The starting design is a 72-residue minibinder that sits edge to edge with a strand of its target, a DUF4145 domain-containing protein from Streptomyces. Nothing here has been assayed: the structures and all effects on binding are a model's predictions.

Target sequence: MDDSLSFKSFLTGSGRAAYKAMEDHGRGEYDEFALHGGVAVERLAKAVLVKKNPTYLVEMRNGNSDLLLYFGGDLELDQDKVRTVGAKEALQRLRRIKVLPPDPQLDRLIDLRNGTAHTTVGDEARSLLPTLAETIAILLKAVDMSAEQFWGRWISAVNVAVDKQRDAIQRDVEVRIKQARHLFDDRFKGLPEGTKERALKEPVEGPHAVAVSGEDDRLIVLISTLACPACGGEAHIRVTPIRSTTTGAEVTVDLLDCPLCGLKLTGPEEIKASGADVEKAVVPSNIIVSWGMTLPTPLDLSRINTA

Starting binder: MSYFLKIVVRDESKANFKEIIDIAKKVYEILYKYPELIDEIFKDDDDGKFKIKKIGKVITENNIYSIYLVRL

Here is the predicted structure of the unmutated complex.
Amino acid sequence: MDDSLSFKSFLTGSGRAAYKAMEDHGRGEYDEFALHGGVAVERLAKAVLVKKNPTYLVEMRNGNSDLLLYFGGDLELDQDKVRTVGAKEALQRLRRIKVLPPDPQLDRLIDLRNGTAHTTVGDEARSLLPTLAETIAILLKAVDMSAEQFWGRWISAVNVAVDKQRDAIQRDVEVRIKQARHLFDDRFKGLPEGTKERALKEPVEGPHAVAVSGEDDRLIVLISTLACPACGGEAHIRVTPIRSTTTGAEVTVDLLDCPLCGLKLTGPEEIKASGADVEKAVVPSNIIVSWGMTLPTPLDLSRINTA
Amino acid sequence: MSYFLKIVVRDESKANFKEIIDIAKKVYEILYKYPELIDEIFKDDDDGKFKIKKIGKVITENNIYSIYLVRL
């Protein structure tokens, strides 16, 4: 039987696709995430099937028994005549033999992988990471393989993705932070030791403090900086007024964009979920006094611009 | 020295965040390279007061941005 159809080959191919899926997700490339995530599931499903019995890979078509005899080990076939079942059939067989439960979210991931989905919004694909992780965990258990061996460096993010005790926004943000850390480290692969630490200490190009107003001097937005919750480097933040008071403007941090690691957080909910310490925002005290700015959580002015 | 940029947008409904970031980046690069310009801009200024000087105007397809330097 062709070595490309072995348990080890399917397992290795699944692992490679799963790693690509985590990289895609970390880059915000959710269509590619669905593609590689679906391939990872397909290949691991086939690994489980072939480990149980190679004949479980047989594509049943046209009454031809040659594939059955080939996978049974008693017939040689030309490589161009050897076929395995597709992803949907592989999953259906695993459900039929009760290895996998029914899961509409897994079906959705496979639909997105095949390009048959009716939505064009990447947010749906992004939300399927827990489904991918849970499915892989079930399949790995069926072949007595540890998630740690399979996922390698991604295991910490995977453990967060499946942690039902966390709020959904908190899970999503924490996974993306862990992904950004790995992608940041990749930028320094092959470079001299200490290069990453120097990059974190160097001033990052971009605005440090910018107040934007209309012609009536009403604050529209403040652009400032904050320590990135992923890499610790200087990230740009957007500070937006929520309402005016007689003593100033109540503001919120609603965007974080790190030029070093690429982490992007949108909305106050994601900022809060990241654990970013908005009280440590680098906001010059004269901007604070000029517009009387407050955060929903009060700033400690004595701590602004501390080293 | 403590300073920041103030950018005044003529048409708030057409404010473009990418343009504002690009403008601010370029201005900060100039002030970093030529810090003596800050003293030139504020040479007639009184001590101890919050100060503001217009340093430029940028016209784009989307808007007109007036750029000010603000000093503590």

In the binder's first strand, Leu5, Ile7 and Val9 form backbone hydrogen bonds along target Ala209, Ala211 and Ser213. Binder Lys6 and Arg10 make salt bridges to target Asp217 and Glu215, respectively. The binder's first helix covers target Val210, Val212 and the loop around Pro207, while binder Phe4, Phe50 and Leu72 gather around target Asn286.

Trial 1 is Phe50→Ala, in a binder loop where the ring rests against target Asn286. The swap is predicted to make the design bind better, so this becomes the current lead. Ala50 has no lasting contact with the target. Binder Phe4 and Lys6 leave target Asn286 and Trp291, respectively, and binder Glu29 no longer sits near target Glu205. Easing that repulsion may help, but the contacts offer no clear explanation.

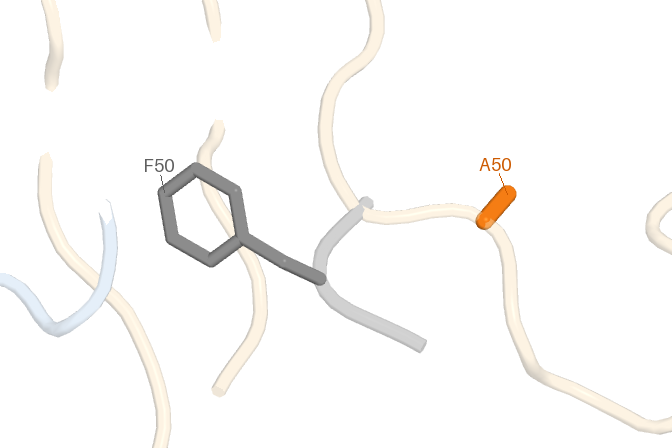
Phe50→Ala, with the old binder laid onto the new pose, shows the old side chain in gray and the new in orange; target residues, blue in the close-ups, are too distant to appear here. In every panel, a dashed line is a polar contact in that particular model; the text follows the consensus of the predictions, so the two can differ.

Trial 2 is Tyr3→Phe + Arg10→Lys + Tyr28→Glu + Lys57→Glu. Binder Tyr3 and Lys57, in the first and second strands, have no steady target partner, and loop residue Arg10 pairs with target Glu215. Tyr28, in the first helix, lies against target Pro207 and His208 and hydrogen-bonds to the Ala209 backbone. My guess from the prediction is that this set strengthens binding, and all four swaps carry forward.

Glu28 keeps the tyrosine's contacts and adds hydrogen bonds to both the backbone and side chain of target His208. Lys10 retains the salt bridge, Phe3 grazes target Ala209, and Glu57 stays off the interface, while binder Phe4 picks up target Val210. A carboxylate suits a loop with exposed backbone NH groups, but this trial alone cannot assign the credit.

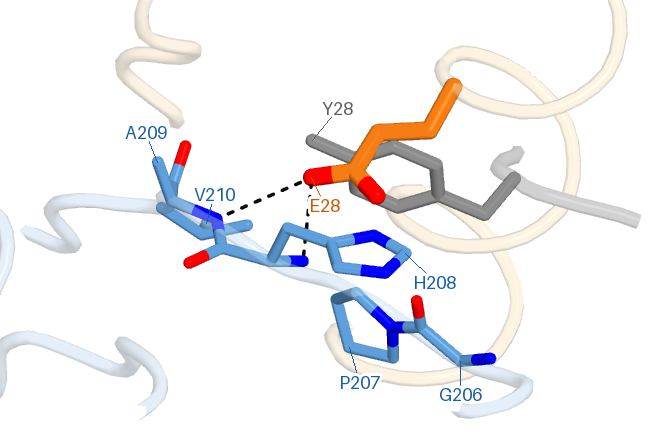
Tyr28→Glu is shown beside the target stretch from Gly206 to Val210.

Trial 3 is Leu5→Ile, at a first-strand position whose backbone pairs with target Ala209 and Ala211. The computed verdict is essentially unchanged binding, so the current lead keeps leucine. Ile5 makes the same hydrogen bonds, and since these come from the main chain, either of the two similar side chains probably serves.

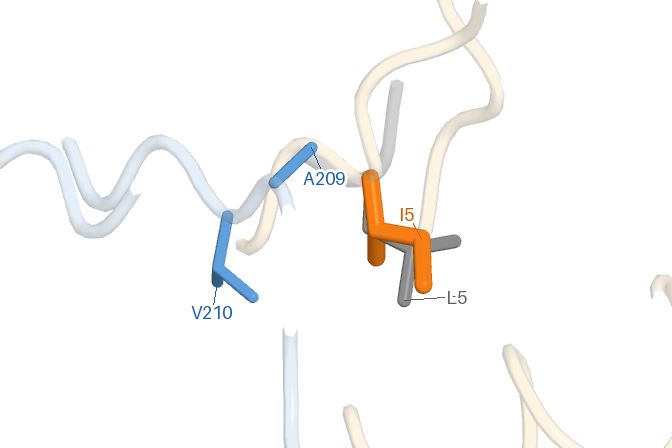
Leu5→Ile is shown with target Ala209 and Val210.

Trial 4, Glu28→Met, replaces the helix carboxylate that touches target Pro207 and hydrogen-bonds to His208 and Ala209. This variant is expected to lose a great deal of affinity, and it is dropped. Met28 keeps only the Pro207 contact. The pose shifts, with binder Phe4 losing target Val210 and Leu222, and binder Ile21 losing Pro207. Methionine has similar reach but is a poor hydrogen-bond acceptor, which suggests that polar bonds hold this part of the helix in place.

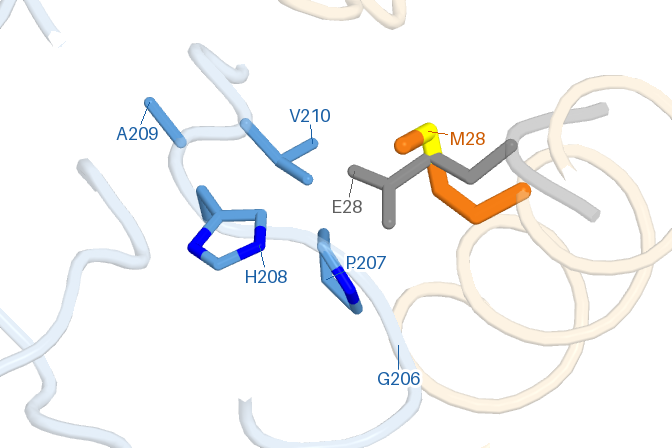
Glu28→Met is shown against target Gly206 through Val210, including His208.

Trial 5 is Lys51→Leu, at a binder loop position with no regular target contact. In the model it behaves about like the current lead, and it is not kept. Leu51 finds no partner either. The pose does shift: binder Phe4 trades target Leu222, Val282 and Pro284 for Trp291, and binder Lys6 reaches target Gly292 and Met293. Those gains and losses may roughly cancel.

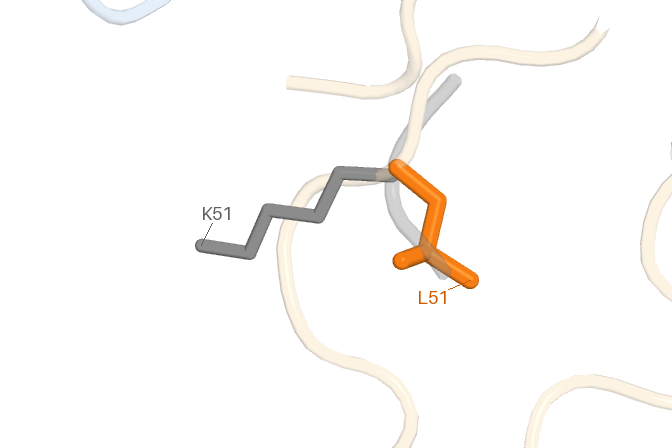
Lys51→Leu is shown with the old binder laid onto the new pose and no target residue near enough to draw.

Trial 6 is Lys10→Leu + Glu12→Val + Tyr32→Phe + Val70→Ala. In the loop after the binder's first strand, Lys10 pairs with target Glu215, and Glu12 touches target Gly214 and Ile220 near the like-charged Asp216. Helix residue Tyr32 just brushes target His208, and third-strand Val70 has no steady contact. In the modelled complex, the variant binds far less favorably than the current lead and is discarded.

It has no reliable placement on the target, so there are no new contacts to read. Putting hydrophobic residues beside an acidic loop and giving up a salt bridge could be costly, though any of the swaps might contribute.

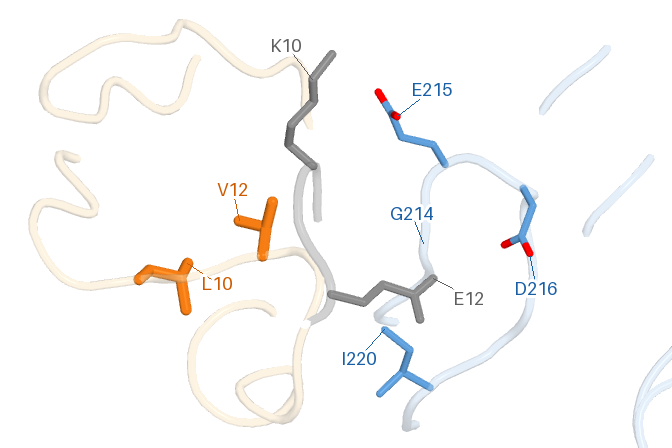
Glu12→Val and Lys10→Leu are laid onto the earlier pose, beside target Gly214, Glu215, Asp216 and Ile220.

Trial 7 is Phe4→Ala + Val8→Phe + Ala24→Leu + Leu72→Arg. On the binder's first strand, Phe4 nestles among target Ala209, Val210, Ala211, Leu222, Val282 and Pro284, and Val8 touches Glu215. Helix residue Ala24 faces target Pro207 and Val210, while the terminal Leu72 skims Val282 and Pro284. Together the swaps make predicted binding far worse, and the current lead stands.

The model cannot place this variant with confidence. Removing the ring may leave a hydrophobic patch uncovered, and leucine may crowd the space that alanine fits, but these effects are not separated.

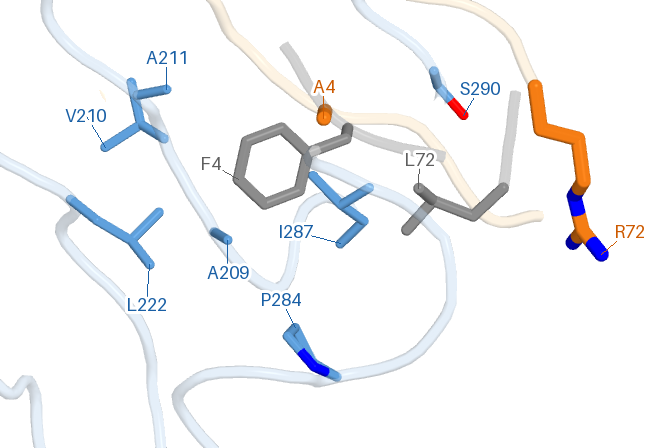
Phe4→Ala and Leu72→Arg are shown with target residues including Ala209, Ala211, Leu222 and Pro284.

Trial 8 is Ile7→Arg. This first-strand isoleucine leans on target Val210 while its backbone pairs with Ala211 and Ser213. Going by the model, I expect the swap to weaken binding, and it is left behind. The binder adopts a different pose in which Arg7 has no stable target contact. A long, charged side chain probably fits poorly against the valine, disturbing the strand pairing as well.

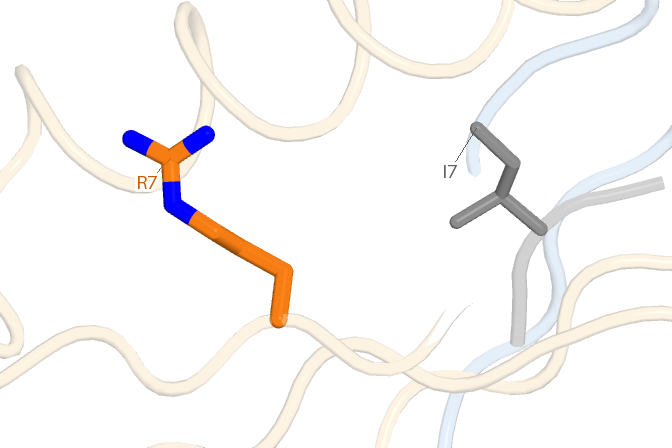
Ile7→Arg is shown with the old binder superimposed on the new pose and no target residue within drawing range.

Trial 9 is Leu5→Tyr + Lys6→Asn + Lys10→Glu + Ile20→Ser. Binder Leu5 pairs with the target backbone, Lys6 and Lys10 form salt bridges to target Asp217 and Glu215, and helix residue Ile20 covers target Val212. The predicted verdict is sharply reduced binding, so none is retained. No trustworthy pose emerges. Lost charge pairing, an acid facing Glu215 and less hydrophobic cover for Val212 are all plausible causes.

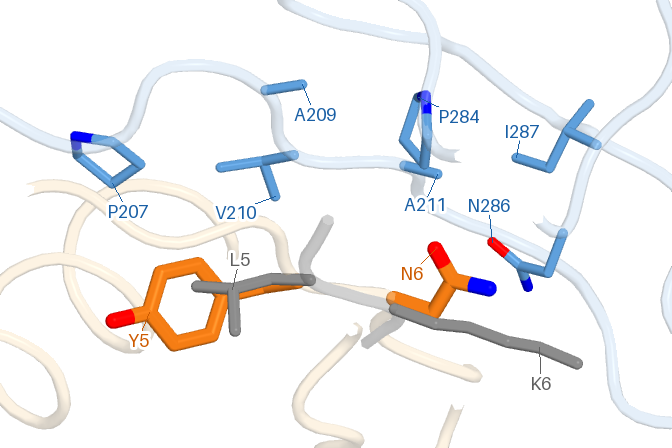
Leu5→Tyr and Lys6→Asn are shown with target residues including Pro207, Ala209, Val210, Ala211 and Asn286.

Trial 10 is Leu72→Gln, at the binder's C terminus, where leucine makes only glancing contact with target Val282 and Pro284. The variant is predicted to gain affinity and becomes the current lead.

Gln72 settles against target Pro284 and Ser285, hydrogen-bonding to the backbones of Val283 and Ser285 and to the serine side chain. Elsewhere, binder Glu12 gains a salt bridge to target Arg303, and binder Ala15 meets target Ile304. An amide can both donate and accept hydrogen bonds, so it likely suits this loop's available polar groups better than leucine does.

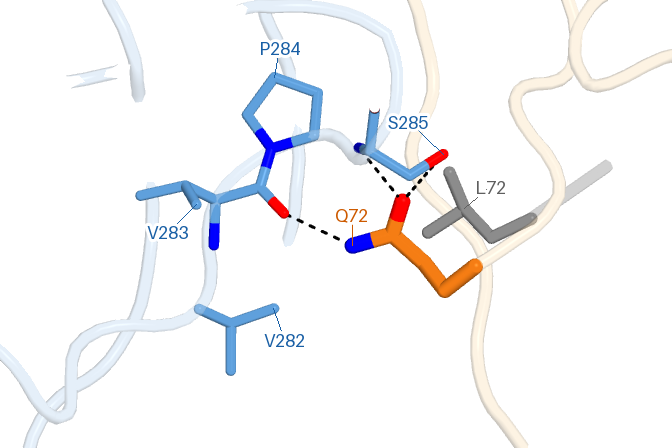
Leu72→Gln is shown alongside target Val282, Val283, Pro284 and Ser285.

Trial 11, Glu28→Tyr, restores the starting residue where glutamate hydrogen-bonds to target His208 and Ala209. It behaves as a weaker binder in the model, so glutamate stays. Tyr28 still touches Pro207 and His208 and bonds to the Ala209 backbone, but the His208 hydrogen bonds disappear. The pose shifts, binder Phe4 loses target Val210, Leu222 and Val282, and binder Glu29 again approaches target Glu205.

This reversal supports Glu28 as a contributor in trial 2. It also fits the methionine result: tyrosine preserves some hydrogen bonding and appears to cost less than a residue that preserves none.

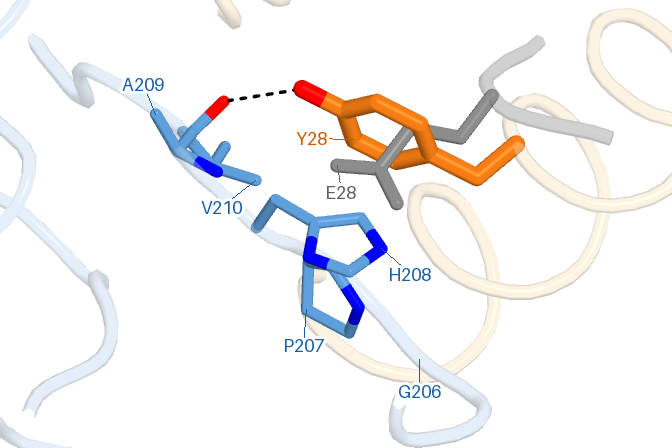
Glu28→Tyr is shown next to target Gly206, Pro207, His208, Ala209 and Val210.

Trial 12 is Phe4→Glu, at the first-strand ring that spans target Ala209 to Ala211, Leu222 and Val282 to Pro284. In the computed complex, this variant binds much less favorably than the current lead and is set aside. Glu4 holds onto Pro284 alone, and the binder's contacts with target Arg303 and Ile304 also go. The likely reason is that a carboxylate is costly to bury on this nonpolar surface and cannot cover it as the ring does.

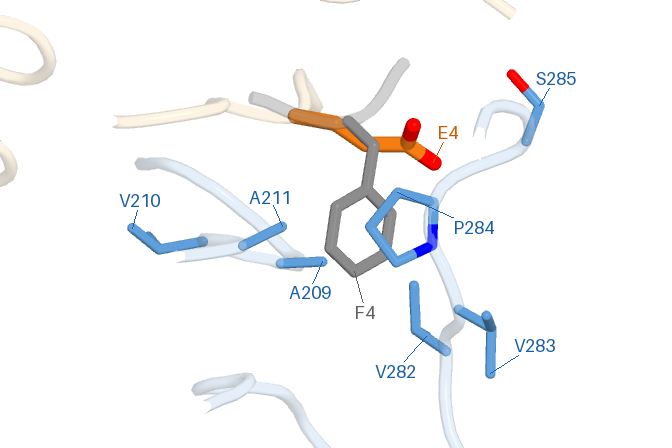
Phe4→Glu is shown with target Ala209 to Ala211 and Val282 to Ser285.

Trial 13 is Lys10→Arg, at the binder loop residue that now rests against target Glu215 without a steady salt bridge. The swap makes no real difference to predicted binding, and lysine remains. Arg10 does form the bridge, while binder Glu12 loses its packing against target Arg303. Either positive side chain seems adequate here.

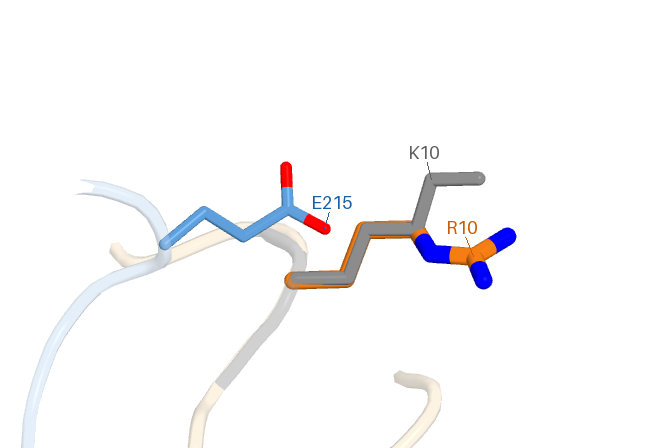
Lys10→Arg is shown beside target Glu215.

Trial 14 is Arg71→Met, in the binder's third strand, where the backbone hydrogen-bonds to target Ser285. My reading of the prediction is that binding stays about the same, so the current lead is unchanged. Met71 keeps that bond, and binder Tyr32 comes to rest on target His208. As with position 5, a main-chain contact probably explains the tolerance.

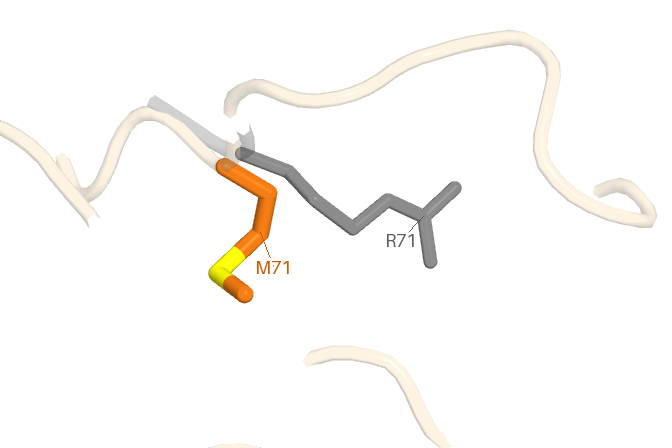
Arg71→Met is shown with no target residue close enough to draw.

The best design overall is the one from trial 10, carrying Tyr3→Phe + Arg10→Lys + Tyr28→Glu + Phe50→Ala + Lys57→Glu + Leu72→Gln. It is predicted to bind far better than the start, with a confidently modelled interface.

Final binder: MSFFLKIVVKDESKANFKEIIDIAKKVEEILYKYPELIDEIFKDDDDGKAKIKKIGEVITENNIYSIYLVRQ

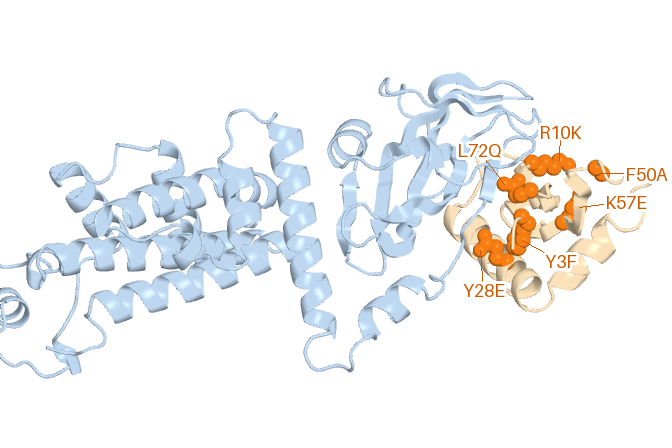
The whole final complex has the target in pale blue and the binder in pale orange, with side chains that differ from the start as orange spheres.

For this target, the predictions favor a binder strand paired with target Ala209, Ala211 and Ser213, carrying a large hydrophobic residue such as Phe4 and a nonpolar one such as Ile7. They also favor hydrogen-bonding side chains at the target's loops: binder Glu28 for His208 and Ala209, and binder Gln72 for Val283 and Ser285. Alanine is preferred to phenylalanine at binder position 50, while positions 5, 51 and 71 tolerate the single swaps tried.

On the binder, it also looks prudent to keep positive charges at 6 and 10, a small residue at 24 and a hydrophobic one at 20, though that rests on contacts and combined swaps. What the predictions most clearly argue against is putting charge into the hydrophobic contacts at 4 or 7, or giving up the carboxylate at 28.